# Edits to a minibinder against a Chitinophaga terrae DUF2262 domain-containing protein

The target was a DUF2262 domain-containing protein from Chitinophaga terrae.

Target sequence: MGLFNFFKKPLRINDEFFGPLRYIEIKGARGYFEGKGLFAPLGYETEYLIEAETSGPAEWQKEFYKNLQLEFDGYIEKIKPLITDELREEDPDIEIGDFKDEFTLVNITIPFSHTPVVRWNMAFTTIHEADHYVTVEFSGDEPVEAVLE

Starting binder sequence: MDEELYDWIQMRLEEEFLLFVERVKAEYRERGIPIDPDDPEVRRAYRLSVHGAARFLISQYAENGYPKEEVRAMVRRAKDNVFDNGLHLLAED

Computed backbone of the complex, before any changes:
């Protein structure tokens, strides 16, 4: 059991919008709340990590998540080329047919700052690569990088 | 390698691993099947469960002035070490 048995239990809250959350501290940096919730455009639960202080998520982070859901199809169209290029480094013949069928959204980071160039990411599993996750990093509304991890 | 930073990254991922162990044991117990720690699907599930936290650590330390590629390397190493060092916890009843 060793060191693992001495970890302090995290702060837990019940947020009105995000539901049950637990706070994860990061030494020397701002921590985050971890939770799960329905991602309506896909019809299943996804994990979200909300960069925040212990007082809880901010109102603009709720709006961020709402807007991401409303605009998700537009995000798909922007990220497909970056993801395709990344997948084609290993298999040049790969084509994405139906993104929602071929990719599963597994994680969203929700940033602390409310700026037009704020960095955040979404992570997916995919039928095209069983051993890696595709992480797409954004600057504001624009995807800037897709990485197999 | 900055050993103090590495130790903090590894400790953070150890907390995530413990939560993963709790969840996967509850799931497998409910299904009535034993966990095989050598099953590649178990390691994949772990990697999925900690991926968000791992990416967050890279981003946060890069914003605090650490070279991003060095942090990424530390996080990758810590992810593997945490799973390998804690593997026995998956086998305990």
């Amino acid at each position: 059991m060793g060191l693992f048995n001495f970890f302090k239990k995290p702060l837990r809250i019940n947020d009105e919008f995000f539901g049950p959350l637990r706070y994860i501290e990061i030494k020397g940096a701002r921590g985050y709340f971890e939770g799960k919730g329905l991602f309506a455009p896909l019809g299943y639960e996804t994990e979200y990590l909300i960069e925040a202080e212990t007082s809880g998520p901010a109102e603009w982070q709720k709006e961020f998540y709402k807007n991401l859901q409303l605009e998700f199809d537009g995000y798909i169209e922007k990220i497909k080329p970056l993801i395709t290029d990344e997948l084609r480094e290993e298999d040049p013949d790969i084509e994405i047919g139906d993104f929602k069928d071929e990719f599963t959204l597994v994680n969203i980071t929700i940033p602390f700052s409310h700026t037009p160039v704020v960095r955040w990411n979404m992570a997916f599993t995919t039928i095209h690569e069983a051993d890696h996750y595709v992480t797409v990093e954004f600057s504001g509304d624009e995807p800037v990088e897709a990485v197999l991890e | 390698m900055d050993e103090e930073l590495y130790d903090w990254i590894q400790m953070r991922l150890e907390e995530e691993f413990l939560l993963f162990v709790e969840r996967v044991k509850a799931e497998y117990r409910e299904r009535g099947i034993p966990i095989d720690p050598d099953d590649p699907e178990v390691r994949r599930a772990y990697r999925l469960s900690v991926h968000g936290a791992a990416r967050f650590l890279i981003s946060q330390y890069a914003e605090n002035g650490y070279p991003k590629e060095e942090v990424r390397a530390m996080v990758r190493r810590a992810k593997d070490n945490v799973f390998d060092n804690g593997l026995h916890l998956l086998a305990e009843d």

Nothing was measured in a laboratory; every structure and outcome was a computational prediction.

## Candidate 1: E14→K and G86→A

With E14→K and G86→A, the binder's predicted association with the target seemed to hold. The edits reversed a charge in helix 1 and added a methyl group in helix 3. Neither the starting design nor this candidate had a reliable binding pose, so no contacts could be compared. The starting design remained the running best.

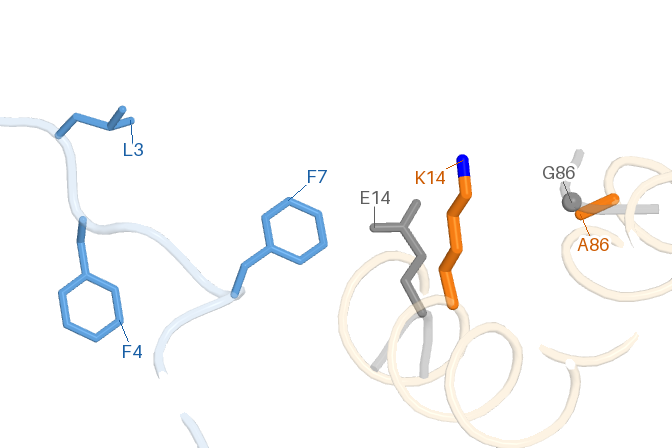
E14→K and G86→A with target L3, F4 and F7; close-ups show old side chains in gray, new ones in orange and target residues in blue. Here and below, any dashes link polar atoms that lie close in one sampled model; the text follows the consensus of the predictions, so the two can differ.

## Candidate 2: E15→K and L57→V

Against the running best, E15→K with L57→V likely lost on predicted binding. Helix 1 had a charge reversed, and helix 2 received a shorter, branched side chain. The binder's placement stayed uncertain, leaving the loss unexplained, and both edits were dropped.

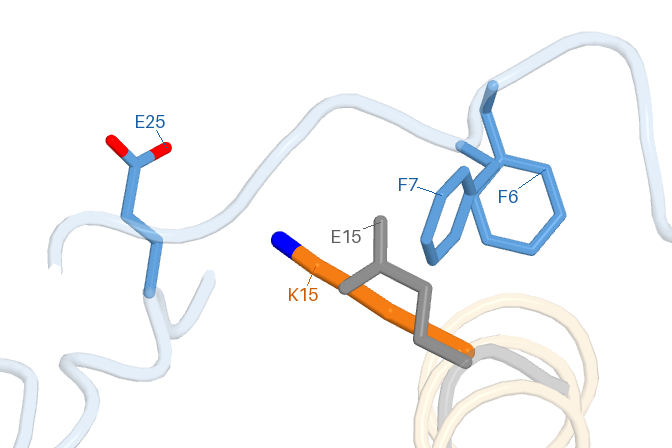
E15→K with target F6, F7 and E25.

## Candidate 3: R47→K

For this binder, R47→K was predicted to be binding-neutral. The swap preserved a positive charge in helix 2 and left the pose unresolved. It was not retained.

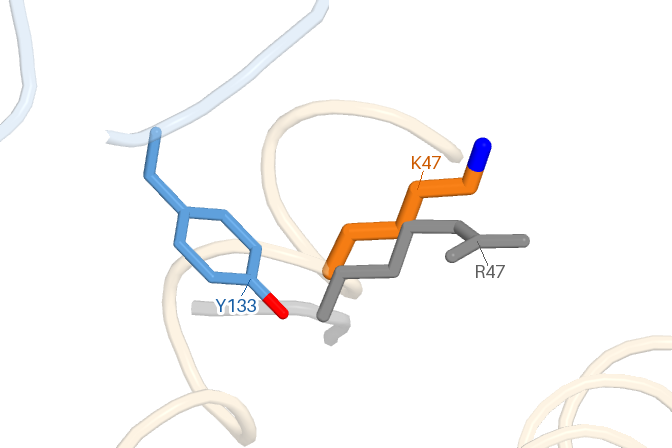
R47→K with target Y133.

## Candidate 4: E15→R and L19→F

Binding was modelled for E15→R with L19→F, and the pair hurt it. Helix 1 gained a positive charge and an aromatic ring, but without a dependable pose neither could be blamed. The starting design stood.

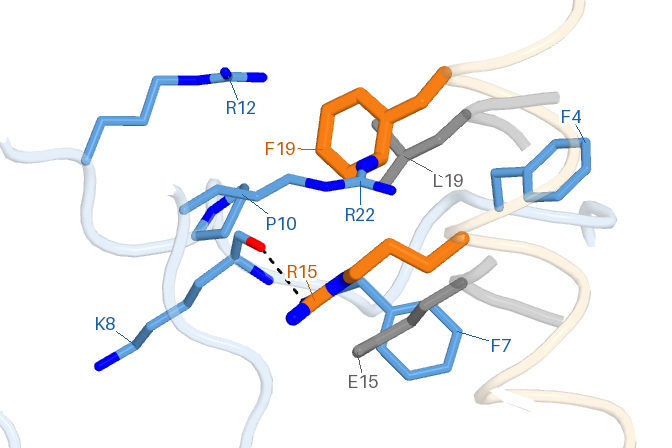
E15→R and L19→F with target F4, F7, K8, P10, R12 and R22.

## Candidate 5: H51→N and F56→Y

H51→N and F56→Y, both in helix 2, rendered the binder stickier toward the target in the prediction. A credible pose emerged where there had been none. Binder N51 rested against target Y133, while binder Y56 packed against target I26, Y32 and E51 and hydrogen-bonded to the backbone of R30 and G31.

Tyrosine adds a hydroxyl to the phenylalanine ring, which plausibly anchored it to that target loop, although the edits were not tested separately. This candidate became the running best.

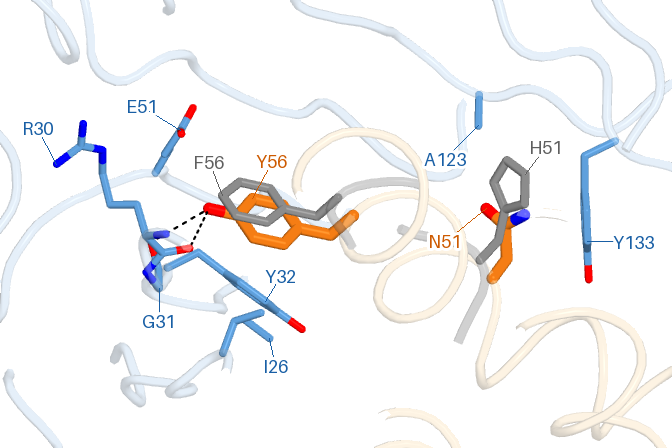
H51→N and F56→Y with target I26, R30, G31, Y32, E51 and Y133.

## Candidate 6: L19→F

With L19→F alone, the modelled association seemed to improve. In helix 1, leucine had only grazed target R22, whereas phenylalanine packed against it, perhaps because a flat ring suits an arginine side chain. Binder W8 and Y61 also gained contact with target G28 and A29, respectively.

The same edit had been part of the losing candidate 4, but alongside E15→R and in a binder without a settled pose. This time it was carried forward.

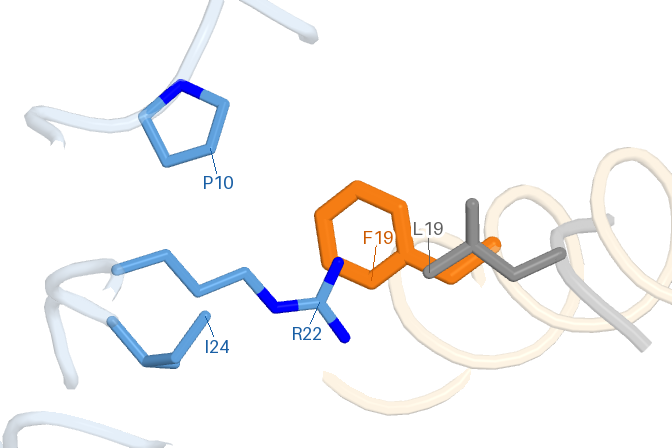
L19→F with target P10, R22 and I24.

## Candidate 7: Y56→F and L57→F

Against the running best, Y56→F with L57→F likely lost on computed binding. Binder F56 retained most of the tyrosine's packing but, lacking a hydroxyl, lost the hydrogen bonds to the target's R30 and G31 backbone. F57 lay against target I26, as leucine had. In helix 1, binder W8 lost contact with target G28, and binder R12 with I24 and I26.

The result was consistent with the hydroxyl helping to hold the loop, though the larger residue at 57 could also have contributed. Neither edit was kept.

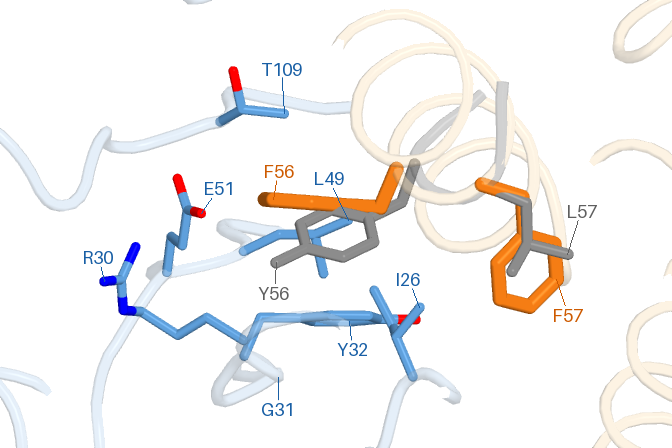
Y56→F and L57→F with target I26, R30, G31, Y32, L49 and E51.

## Candidate 8: E16→K and L48→K

For this binder, E16→K with L48→K greatly hindered predicted binding. Binder E16 had sat near the like-charged target E34, and binder L48, in helix 2, had packed against target Y133 and formed a backbone hydrogen bond with it. With two lysines, no reliable pose remained. Placing a charge at a hydrophobic contact may have been costly, but the pair could not establish that, and it was discarded.

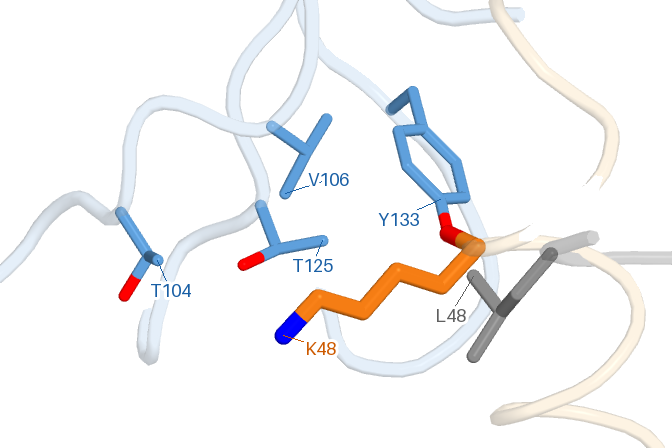
L48→K with target T104, V106, T125 and Y133.

## Candidate 9: E16→K

Binding was computed for E16→K alone, which hurt it severely. The lysine in helix 1 replaced the repulsion from target E34 with a salt bridge, but it also lay close to the positive target R22. Binder W8, Q60 and Y61 lost their contacts with target G28, E51 and A29, respectively.

This target patch carried both charges, so the reversal apparently traded one repulsion for another and disturbed the wider fit. The edit could by itself have accounted for much of the previous candidate's loss. E16 was retained.

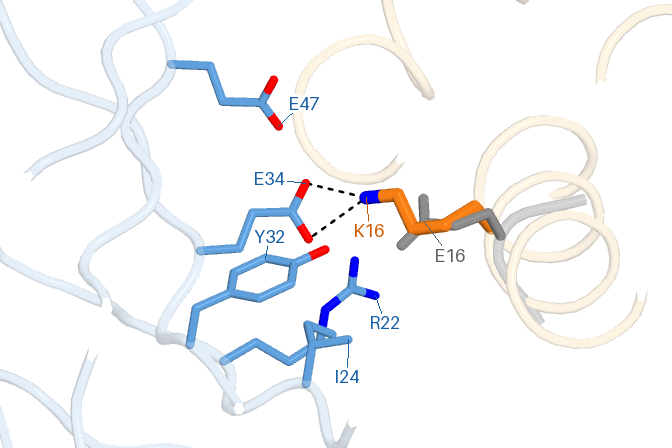
E16→K with target R22, I24, Y32, E34 and E47.

## Candidate 10: W8→Y and R55→N

W8→Y and R55→N rendered the binder much stickier toward the target, as modelled. In helix 1, tryptophan had packed against target K27 and G28. Tyrosine packed against I26 and K27 and added hydrogen bonds to the backbone of E25 and K27. In helix 2, the shorter asparagine gave up the arginine's hydrogen bonds to target N107 and N121 and formed one with T135.

Binder R72, in helix 3, gained a salt bridge with target E145, although binder K68 and E69 came near like charges and Y61 left target A29. Better loop anchoring and a closer fit against the target's strands may both have contributed. The two edits entered the running best together.

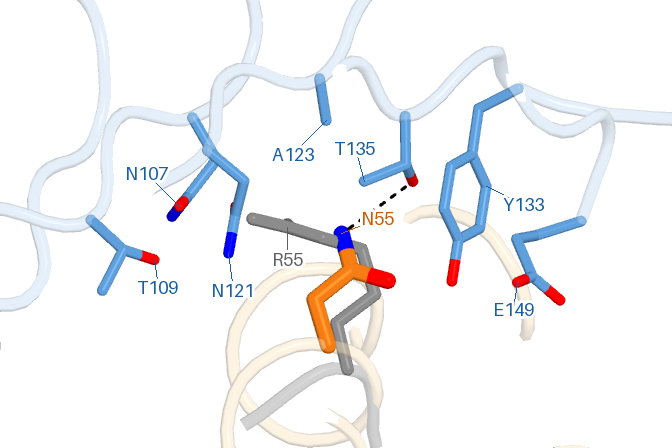
W8→Y and R55→N, shown at position 55 with target N107, N121, Y133 and T135.

## Candidate 11: E63→Q and R72→V

With E63→Q and R72→V, the predicted association seemed to deteriorate. Binder position 63, in helix 2, only brushed target R119 in either form. Binder R72 had formed salt bridges with target E145 and E149 and packed against V147, whereas the short, uncharged valine made no lasting contact. Losing those charge pairs was the likelier cause, though it was not isolated. Both edits were dropped.

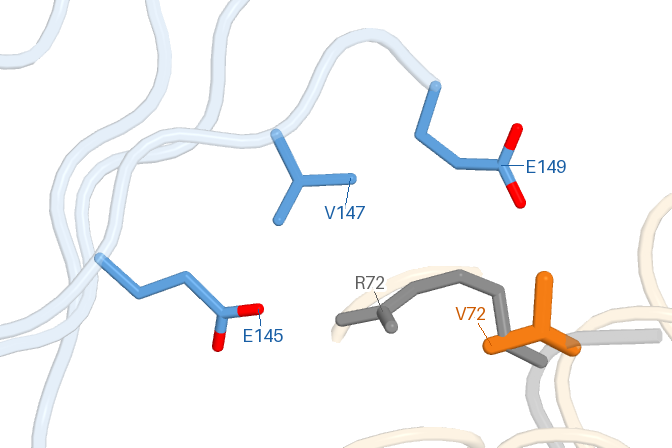
R72→V with target E145, V147 and E149.

## Candidate 12: E15→Q

Against the running best, E15→Q likely tied on predicted binding. Neither side chain at this helix 1 position touched the target consistently, which probably explained why removing the charge mattered little. The running best was unchanged.

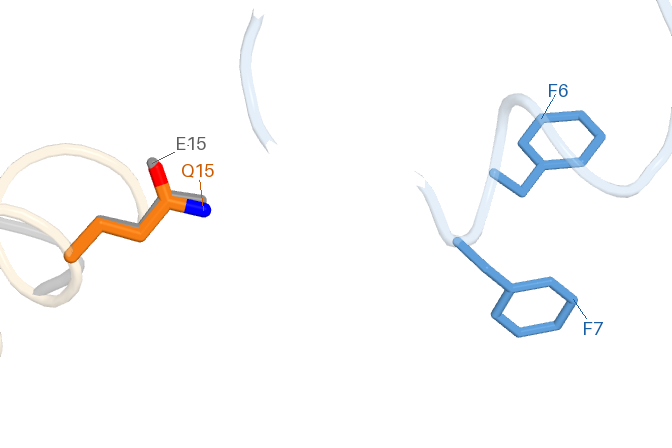
E15→Q with target F6 and F7.

## Candidate 13: N51→Y

For this binder, N51→Y was predicted to hinder binding. The tyrosine kept the asparagine's contact with target Y133, reached N107 and A123, and hydrogen-bonded to T135. However, binder N55 lost its own hydrogen bond and packing with T135, and binder L48 lost contact with target T125. The bulky ring appeared to gain contacts at the expense of its helix 2 neighbors, and N51 was kept.

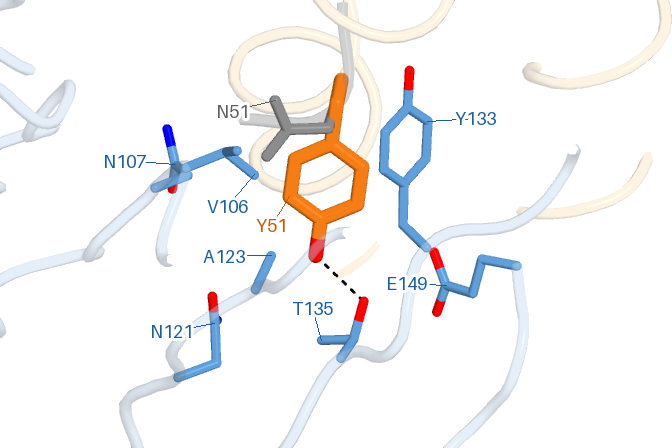
N51→Y with target N107, A123, Y133 and T135.

## Candidate 14: L57→F and Y61→E

Binding was modelled for L57→F with Y61→E, and the pair hurt it badly. Both original helix 2 residues had packed against target I26, and Y61 had also hydrogen-bonded to the backbone of target K27. The candidate could no longer be placed with confidence. Glutamate was probably a poor partner for the hydrophobic I26, although F57 had also appeared in an earlier loss. Neither edit was adopted.

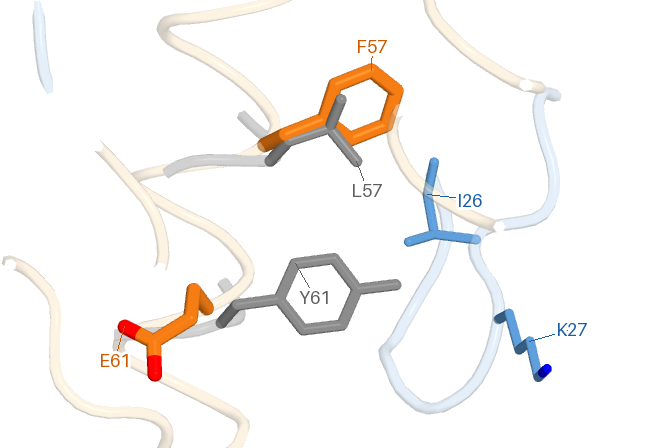
L57→F and Y61→E, laid onto the earlier design's pose, with target I26 and K27.

## Candidate 15: A54→M and R72→Y

In the prediction, A54→M and R72→Y rendered the binder far less sticky toward the target. In helix 2, A54 had skimmed target Y133, and M54 merely skimmed E149. Binder Y72 packed against target E149 but could not replace the arginine's salt bridges, and binder R76 lost its hydrogen bond to the target's L148 backbone. New helix 1 contacts with target L3 and F4 did not compensate.

A second loss without R72 suggested that this acidic patch favored a positive charge, though methionine's bulk may also have mattered. The pair was rejected.

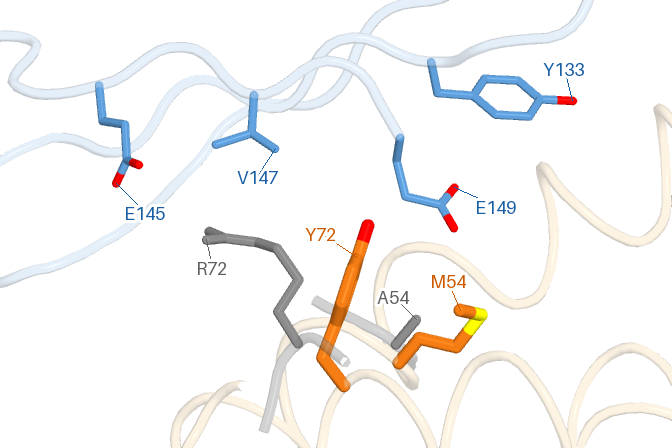
A54→M and R72→Y with target Y133, E145, V147 and E149.

## Candidate 16: E15→F and L57→K

With E15→F and L57→K, the computed association seemed to deteriorate sharply, and the pose became unreliable. Binder E15 had made no persistent contact, whereas L57 had packed against target I26. A charge beside that isoleucine was therefore the more plausible cause, although an effect of F15 could not be excluded. Neither edit was carried forward.

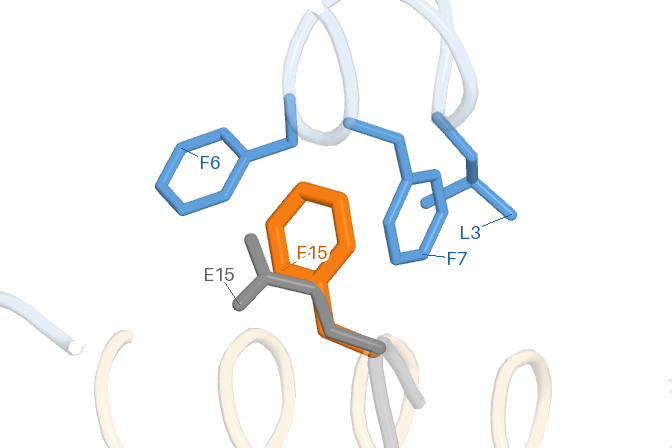
E15→F, laid onto the earlier design's pose, with target L3, F6 and F7.

## Candidate 17: Y61→E and K79→V

Against the running best, Y61→E with K79→V likely lost heavily on predicted binding. Binder E61 kept neither the tyrosine's packing against target I26 nor its hydrogen bond to the K27 backbone. In helix 3, V79 lost the lysine's hydrogen bond to target Y133. Binder Y8 also lost its hydrogen bonds to the E25–K27 loop and its packing against I26, suggesting that the two tyrosines supported a shared site. Both edits were dropped, with their separate effects unresolved.

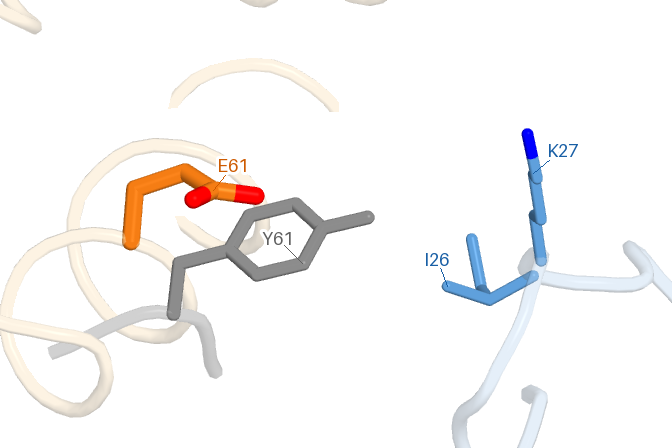
Y61→E with target I26 and K27.

## Final design and target preferences

Candidate 10 was the best design overall, carrying W8→Y, L19→F, H51→N, R55→N and F56→Y. It had a confidently modelled interface and was predicted to bind far better than the starting design.

Final binder sequence: MDEELYDYIQMRLEEEFLFFVERVKAEYRERGIPIDPDDPEVRRAYRLSVNGAANYLISQYAENGYPKEEVRAMVRRAKDNVFDNGLHLLAED

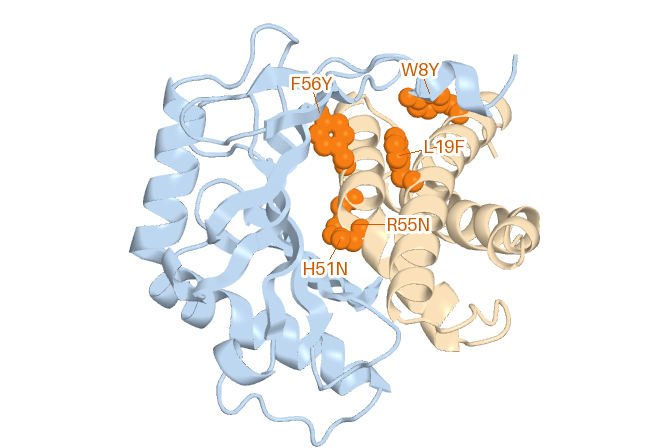
The final complex, with the target in pale blue, the binder in pale orange and side chains that differ from the start as orange spheres.

At the target's E25–G31 loop, the predictions favored hydrophobic packing around I26 combined with hydrogen bonds to the backbone. Tyrosines at binder positions 8, 56 and 61 supplied both, and L57 added packing. Phenylalanine was favored at 19, although its contact with target R22 did not persist in the final model.

Along the target's strands, the predictions favored compact polar residues at binder positions 51 and 55, facing Y133 and T135, with leucine at 48 against V106 and T125. The acidic target residues E137, E145 and E149 were matched by binder K68, R72 and R76, of which only R72 was varied.

The predictions argued against lysine at binder position 16 and tyrosine at 51. Paired edits also cautioned against charges at 48, 57 or 61 and against removing the positive charge at 72. A new salt bridge or extra contact did not improve predicted binding when established contacts were lost with it.